An aspartate sits in a short loop between a helix and a strand, placing a negative charge amid the largely hydrophobic side chains of this binding site. The target is a bacterial toxin, or possibly one domain of it, and the binder is an antibody Fv. Structures and outcomes alike are computed predictions, not laboratory measurements.

The target sequence: MITYSWNKEKNLLLKKTRDISFEKIVMHIESGDLIDIIQHLNDKKYVNQKILIIDVNNYVYTVPCVINNNEWFFKTIMPNRQFIKKYLGDKNETR

The starting design: VH: EVQLVQSGAEVKKPGESLKISCKGSGYSSTFGSDGWVRQMPGKGLEWMGIIFPSVGYTRYSPSFQGQVTISADKSITTAYLQWSSLKASDTAMYYCARRERKQGEGPSILWGQGTLVTVSS VL: DIVMTQTPLSSPVTLGQPASISCRSSQSLVTSGGRNRLSWLQQRPGQPPRLLIYEASNRASGVPDRFSGSGAGTDFTLKISRVEAEDVGVYYCMQFLYLLITFGGGTKVEIK

This is the structural model for those sequences.
């Protein structure tokens, strides 16, 4: 069982500024919308942080997260337009 | 063509250890999660667990938690399934599966050819 | 855990006739984005499984158009409009909700 946690003030800010919440991210993870878990690009500065790649209504959000076994602490939620093509693809593109 | 190639068939005795492998020709432009599936003789498919190779995070089916070890070495594009002590009931075909999405394509699943493991005295 | 129930267990079919396979989940497989996280696999005799249908109704690359998927929520159907000899095998529904995978028990399609 995964235990999720986050900073309450950050969550309120995300609701106000981005119309998204950590509760919504949990709902998507539990519904099978976790696409990938990748290393943080700056892993020297952000030790033990991973990035969750989440499908939210056919849009990609990245969620920097500290993962300690089954304890996941969410840092923030950022939309990522560039990852839409990478992770959700263009259904009609074949090469 | 991307393919998953599994290690060869194994004939073992109860109590022996075993590590089987699944090697790909590389990861696609999308993420790669590697899973293992058991198929006992004449039976259906059973999911054993999944690994996210980029970070080494694993989740096991409750039936297999503590029974096997799933690992990966991303540098050689290889996933592993390992037993510390085999039982006769481990006799089965084992498949690896890798969830991939090529850039600009829908999701896909690559399957290995299977590794037959036979455990008998 | 999610339980996946397939019917029938065996579907003997005359060549050229349709086949229909049902899959029911114990929980809804709809994501918040309105997508149904239900896949269909085909396993021909002596071969590994292969993906036929993803997200309930989308054919995977290289899958003939005689295969179609439908359904939503908890009830899903795979149809083969005209069964060919190469369609003999076992068909599985599969769910992939985030970090857990569950298979249905399988449906054997065979030529009678």
């Amino acid at each position: 069982m995964i235990t999720y946690s986050w900073n309450k003030e950050k969550n309120l800010l995300l609701k106000k500024t981005r119309d998204i919440s950590f509760e919504k991210i949990v709902m998507h993870i539990e519904s099978g919308d976790l696409i990938d878990i990748i290393q943080h690009l700056n892993d020297k500065k952000y030790v033990n942080q991973k990035i969750l790649i989440i499908d939210v209504n056919n849009y990609v959000y990245t969620v920097p997260c500290v993962i300690n076994n089954n304890e996941w602490f969410f840092k923030t939620i950022m939309p990522n337009r560039q990852f839409i093509k990478k992770y959700l693809g263009d259904k009609n593109e074949t090469r | 063509e991307v393919q998953l190639v599994q290690s060869g068939a194994e004939v073992k005795k109860p109590g022996e250890s075993l590590k089987i492998s699944c090697k790909g020709s590389g990861y696609s432009s999308t993420f790669g999660s590697d899973g293992w599936v058991r198929q006992m003789p004449g039976k259906g498919l059973e999911w054993m667990g999944i690994i996210f190779p980029s970070v080494g995070y694993t989740r096991y089916s409750p039936s297999f938690q503590g029974q096997v070890t799933i690992s990966a070495d991303k540098s050689i594009t290889t996933a592993y399934l390992q037993w510390s002590s085999l039982k006769a009931s481990d006799t089965a075909m084992y498949y690896c599966a890798r969830r991939e999405r090529k850039q600009g394509e829908g999701p896909s699943i690559l399957w290995g050819q299977g590794t037959l493991v036979t455990v008998s005295s | 855990d999610i339980v996946m129930t397939q019917t029938p267990l065996s579907s003997p079919v005359t060549l050229g006739q349709p086949a229909s396979i049902s899959c029911r989940s114990s929980q809804s497989l709809v994501t918040s984005g309105g997508r149904n996280r239900l896949s269909w696999l085909q396993q021909r005799p002596g071969q590994p499984p292969r993906l036929l249908i993803y997200e309930a109704s989308n054919r995977a690359s290289g899958v003939p158009d005689r295969f179609s998927g439908s359904g939503a929520g908890t009830d899903f159907t795979l149809k083969i409009s005209r069964v060919e000899a190469e369609d003999v095998g076992v068909y599985y529904c599969m769910q992939f909700l985030y970090l857990l995978i569950t298979f249905g028990g399988g449906t054997k399609v065979e030529i009678k």

Numbering is sequential along each chain rather than by an antibody scheme. Binder residues are marked VH or VL, and unmarked ones, such as that aspartate, Asp33, belong to the target. Each trial is compared with the working design, the best variant up to that point.

What happens with VL Y98H, which puts histidine in place of a CDR-L3 tyrosine resting against the target's Glu30?

The variant is predicted to bind far more weakly, and the starting design stays. No reliable pose emerges, so the histidine's contacts are unknown. Its smaller, more polar ring may cover this part of the helix less well.

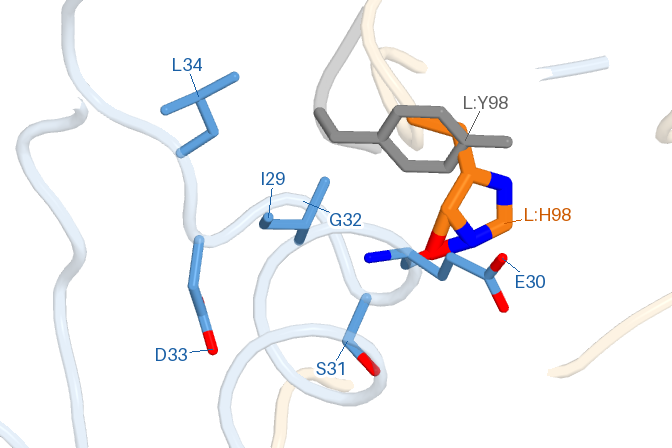
VL Y98H near target Glu30, Ser31 and Gly32, with the old side chain in gray, the new one in orange and target residues in blue. Only one of the repeated predictions is pictured each time, with dashes for its possible hydrogen bonds; only those that persist from model to model count as bonds in the text.

VH Gln103, in CDR-H3, has no lasting contact with the target. How does VH Q103R fare?

The predicted effect is positive, and the edit enters the working design. The arginine lies against Ile84 and Leu88, and its backbone hydrogen-bonds to that of Leu88. Its long aliphatic stem probably helps the loop settle on this hydrophobic stretch of helix.

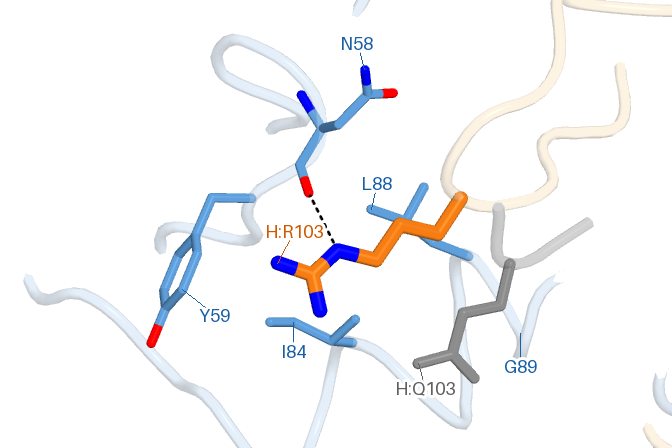
VH Q103R near target Asn58, Ile84 and Leu88, with the old binder laid onto the new pose.

Next door, VH Lys102 only grazes Leu88. Does VH K102R make a difference?

Predicted binding is about the same, and the lysine stays. The arginine brushes Leu88, Gly89, Asn92 and Thr94 without engaging any firmly, which may be why exchanging one positive side chain for another matters little.

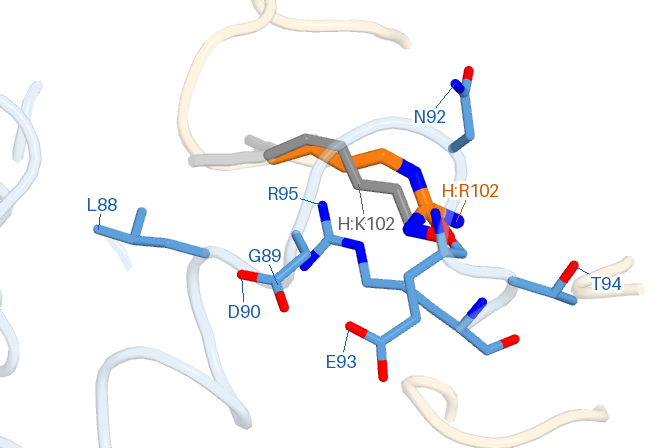
VH K102R beside target Leu88, Gly89, Asn92 and Thr94.

In CDR-L1, VL Arg37 forms a salt bridge with Asp33, leans on Ser31 and hydrogen-bonds to that serine's backbone. What comes of VL R37S?

The predicted effect is neutral, and the edit is not kept. The new serine merely skims Glu30, and contacts from VH Tyr57 to Ile37 and from VL Ser32 to Met27 disappear. However, VL Thr31 and VL Ser32 now engage Glu30, and VH Arg103 reaches Asn58. These gains may offset the lost salt bridge.

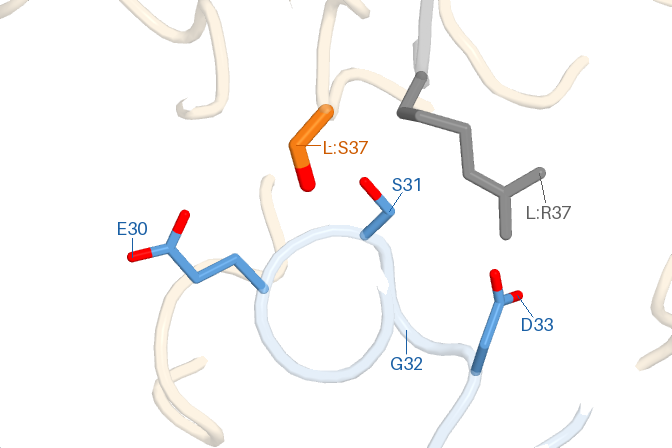
VL R37S beside target Glu30, Ser31, Gly32 and Asp33.

VH Val55, in CDR-H2, nestles against the strand residues Ile37, Ile38, Gln39 and Lys50. What does the extra carbon of VH V55L do?

By the model, this variant is less likely to bind, so valine remains. Leucine touches the same residues, but contacts around it change. VH Phe52 gains Ile35 and VH Ser54 hydrogen-bonds to Asp36, while VH Tyr57 loses Ile67 and its bond to the Asn69 backbone, and VH Arg101 stops resting on Asp55. The larger side chain seems to disturb a close fit.

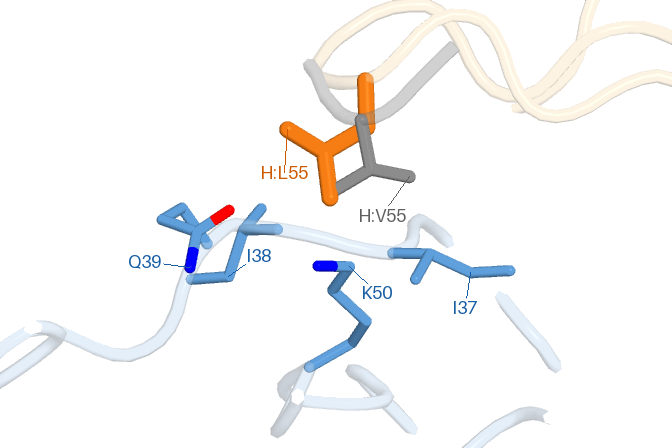
VH V55L against target Ile37, Ile38, Gln39 and Lys50.

And VH V55I, which adds a carbon against the same strand residues while keeping valine's branching near the backbone?

The predicted effect is negative, and valine again stays. The contacts are unchanged and do not explain the result. Taken with leucine, it suggests that there is little room for anything larger than valine.

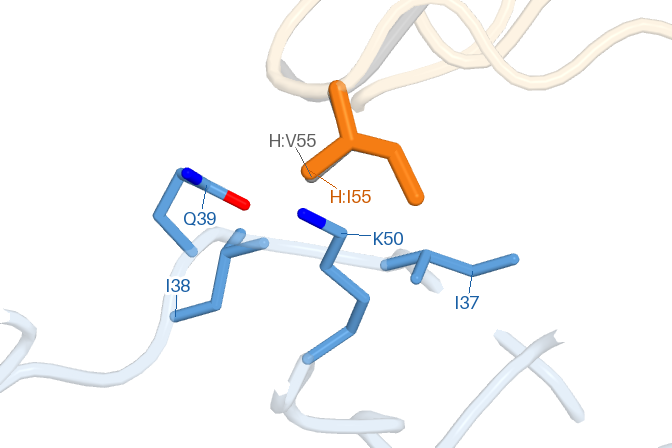
VH V55I against target Ile37, Ile38, Gln39 and Lys50.

What if VL R37K and VL L99R come together, replacing the arginine that holds Ser31 and Asp33 and a CDR-L3 leucine lying on Leu34 and Trp72?

The pair is predicted to bind much more weakly and is set aside. Lysine keeps the Asp33 salt bridge but loses Ser31, while the new arginine leaves the hydrophobic patch and only brushes Ile2 and Glu30. The pose shifts, and VH Tyr57 loses its bond to the Asn69 backbone. A charge plausibly suits the leucine's greasy site poorly, though neither edit is tested alone.

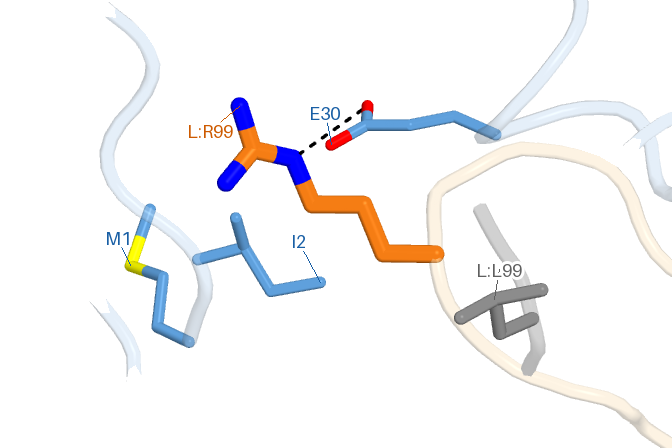
VL L99R near target Met1, Ile2 and Glu30, with the old binder laid onto the new pose.

VH Gly104 in CDR-H3 lightly touches Asn58 and Lys91, and VL Leu97 in CDR-L3 just reaches Glu30. How does VH G104K with VL L97I turn out?

Predicted binding hardly moves, and neither edit is carried forward. The lysine finds no stable partner, and the isoleucine meets Glu30 as faintly as leucine does. VH Arg99 gains a hydrogen bond to the Leu34 backbone, but the edited side chains appear too peripheral to matter much.

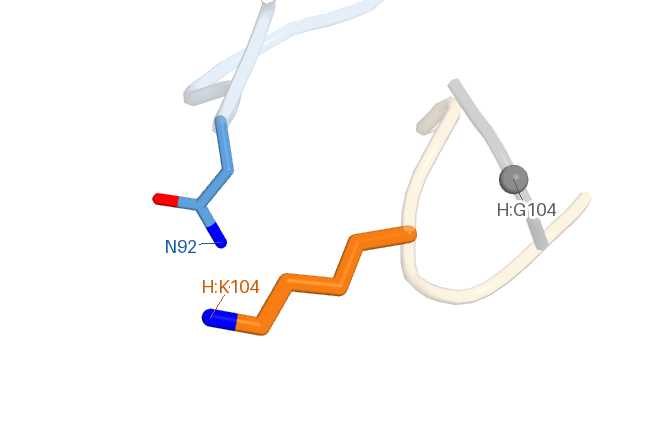
VH G104K near target Asn92.

What about VH P107E, at a CDR-H3 proline that makes no consistent contact with the target?

This variant is predicted to bind more tightly and becomes the working design. The glutamate has no regular target partner either, and VL Arg37 loses its packing against Ser31, so the contacts do not account for the gain. Removing proline's backbone constraint, or adding an acid to a very basic loop, might favor a useful loop shape.

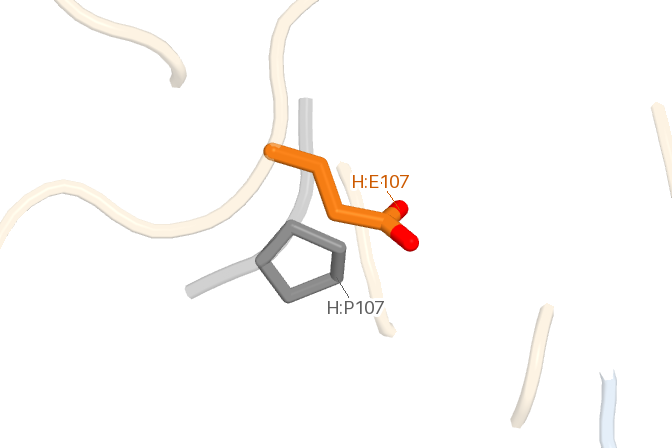
VH P107E, with no target residue close enough to be drawn.

VL Ser32, in CDR-L1, sits against Met27 on a target helix. What follows from VL S32L?

There is no real change in predicted binding, and serine is retained. Leucine spans Met27 and His28, while VH Arg101 loses its packing on Asp33. The gain and the loss may roughly cancel.

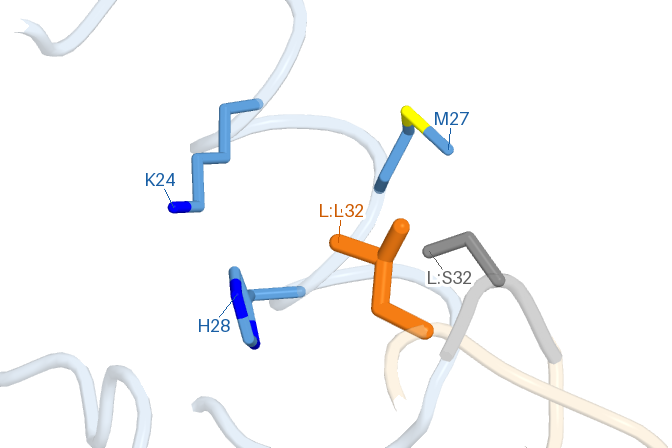
VL S32L beside target Lys24, Met27 and His28.

In the working design, VL Tyr98 lies against Glu30, and their backbones share a hydrogen bond. How does VL Y98K, a positive charge facing that acid, perform?

The predicted effect is strongly negative, so tyrosine stays. Lysine does form a salt bridge with Glu30, but the packing and backbone bond vanish. VH Arg99 and VL Phe96 also lose Gly32, and VH Arg101 its packing on Asp33. New contacts join VH Arg101 to Ile35 and VL Leu97 to Gly32. Together with the histidine result, this suggests that tyrosine's broad ring seats the loop in a way that charge pairing cannot replace.

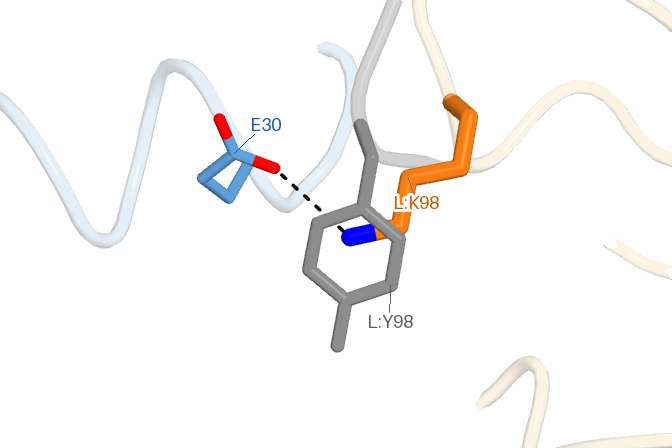
VL Y98K beside target Glu30.

VH Arg101, in CDR-H3, forms salt bridges with Asp33 and Asp55, hydrogen-bonds to the Gly32 backbone and presses on Asp33 and Leu88. What is the effect of VH R101Y?

The model makes this variant far less likely to bind, and the arginine is kept. Tyrosine preserves only the Leu88 contact. A neutral ring presumably cannot satisfy the neighboring acids as a positively charged guanidinium group does.

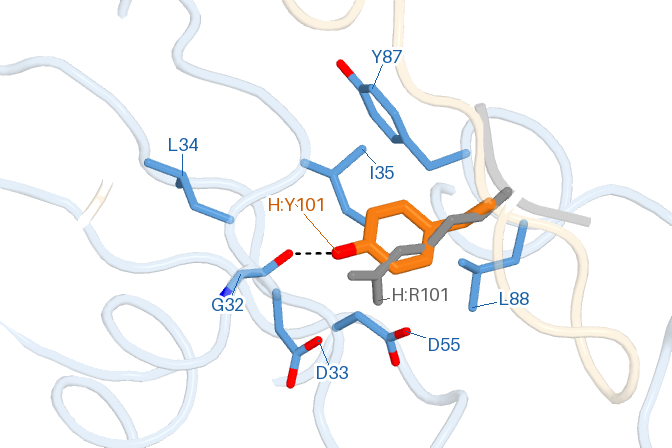
VH R101Y among target Gly32, Asp33, Asp55 and Leu88.

Suppose VH K102R is paired with VL S32F, changing both the lysine that grazes Leu88 and the serine against Met27. What then?

The predicted effect is positive, and both edits join the working design. The arginine lightly touches Leu88, Gly89 and Asp90, and the phenylalanine rests on Met27. VL Arg37 regains its packing on Ser31, while VL Arg35 loses a salt bridge with Asp33. Aromatic rings pair well with methionine, which could give phenylalanine an advantage that leucine lacks. Still, VL S32F is never tested alone, and the neutral result for VH K102R comes from an earlier design, so the credit belongs to the pair.

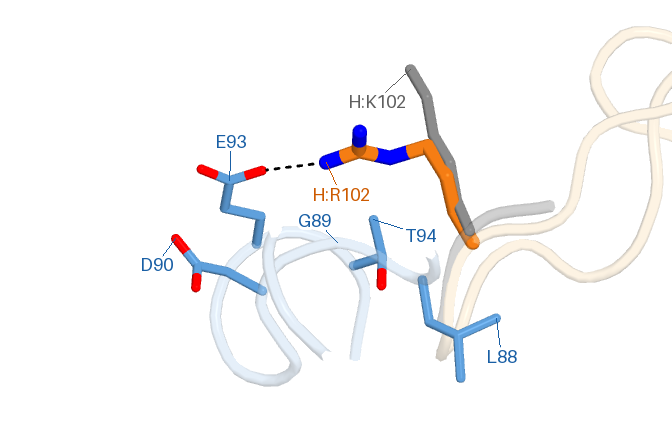
VH K102R beside target Leu88, Gly89 and Asp90.

VH Tyr57, in CDR-H2, covers Ile37, Ile67 and Trp72 and hydrogen-bonds to Trp72 and the Asn69 backbone, while VH Gly104 now has no stable contact. Where do VH Y57V and VH G104H lead?

The variant is predicted to bind about as tightly as the working design and is not adopted. Valine keeps only Ile37. The histidine packs against Asp90 and hydrogen-bonds to it, and VH Arg102 now engages Gly89, Asp90 and Lys91. A loss in CDR-H2 may be balanced by a gain in CDR-H3, so the tyrosine is not necessarily dispensable.

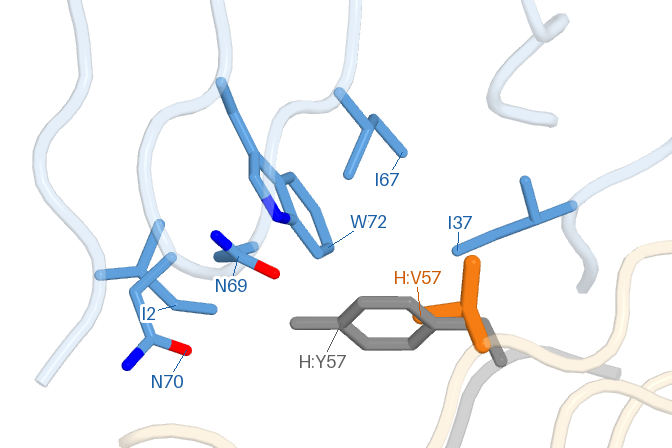
VH Y57V near target Ile37, Ile67, Asn69 and Trp72.

What results from VH Y57F with VL F96V, which removes the hydroxyl from that same tyrosine and shrinks a CDR-L3 phenylalanine lying on Gly32?

Predicted binding is much weaker, and both edits are dropped. VH Phe57 keeps Ile37 and Trp72 but loses Ile67 and the hydrogen bonds, and VL Val96 has no lasting contact. VH Arg99 loses its bond to Gly32, VL Tyr98 its backbone bond to Glu30, and VL Arg37 its packing on Ser31. Links gained from VL Arg35 to Asp33 and from VL Leu97 to Gly32 apparently do not compensate. Loosening both patches at once may be the cause, but each edit's share is unknown.

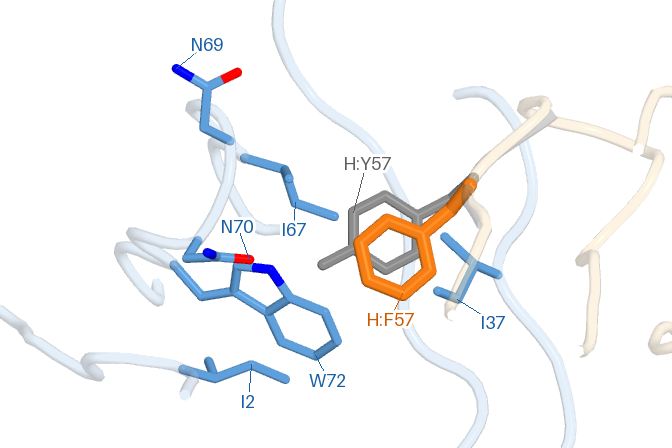
VH Y57F near target Ile37, Ile67, Asn69 and Trp72.

Which design ranks best overall?

It carries VH K102R, VH Q103R, VH P107E and VL S32F. It is predicted to bind far more tightly than the start, and its interface is modelled with confidence.

Its sequence: VH: EVQLVQSGAEVKKPGESLKISCKGSGYSSTFGSDGWVRQMPGKGLEWMGIIFPSVGYTRYSPSFQGQVTISADKSITTAYLQWSSLKASDTAMYYCARRERRRGEGESILWGQGTLVTVSS VL: DIVMTQTPLSSPVTLGQPASISCRSSQSLVTFGGRNRLSWLQQRPGQPPRLLIYEASNRASGVPDRFSGSGAGTDFTLKISRVEAEDVGVYYCMQFLYLLITFGGGTKVEIK

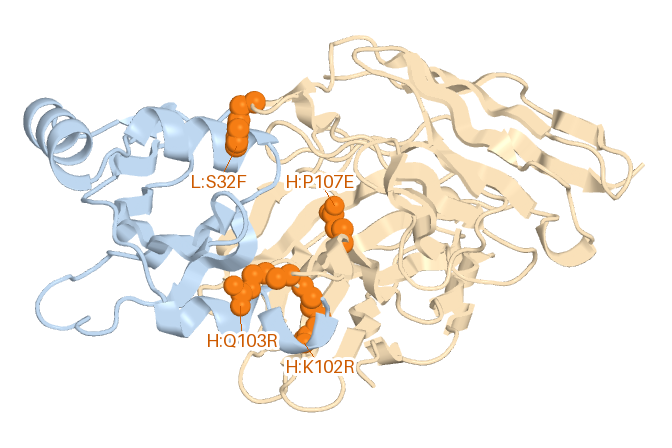
The whole final complex, with the target in pale blue, the binder in pale orange and the side chains that differ from the start as orange spheres.

What does this target want from a binder?

The predictions favor an arginine at VH 101 to meet Asp33 and Asp55, and a tyrosine at VL 98 against Glu30. Along the strands, they favor a compact valine at VH 55, with the rings of VH Phe52 and VH Tyr57 nearby. On the helix bearing Ile84 and Leu88, arginine is preferred to glutamine at VH 103, and away from the contacts, glutamate is preferred to proline at VH 107. Evidence from paired edits, which is less certain, supports leucine at VL 99, phenylalanine at VL 96 over Gly32, and phenylalanine at VL 32 on Met27 together with arginine at VH 102. VL 37 and VH 104 appear more forgiving.

The predictions argue against enlarging VH Val55, swapping VH Arg101 for a neutral ring and, more tentatively, putting a positive charge at VL 99. They also disfavor giving up VL Tyr98, even in exchange for a salt bridge.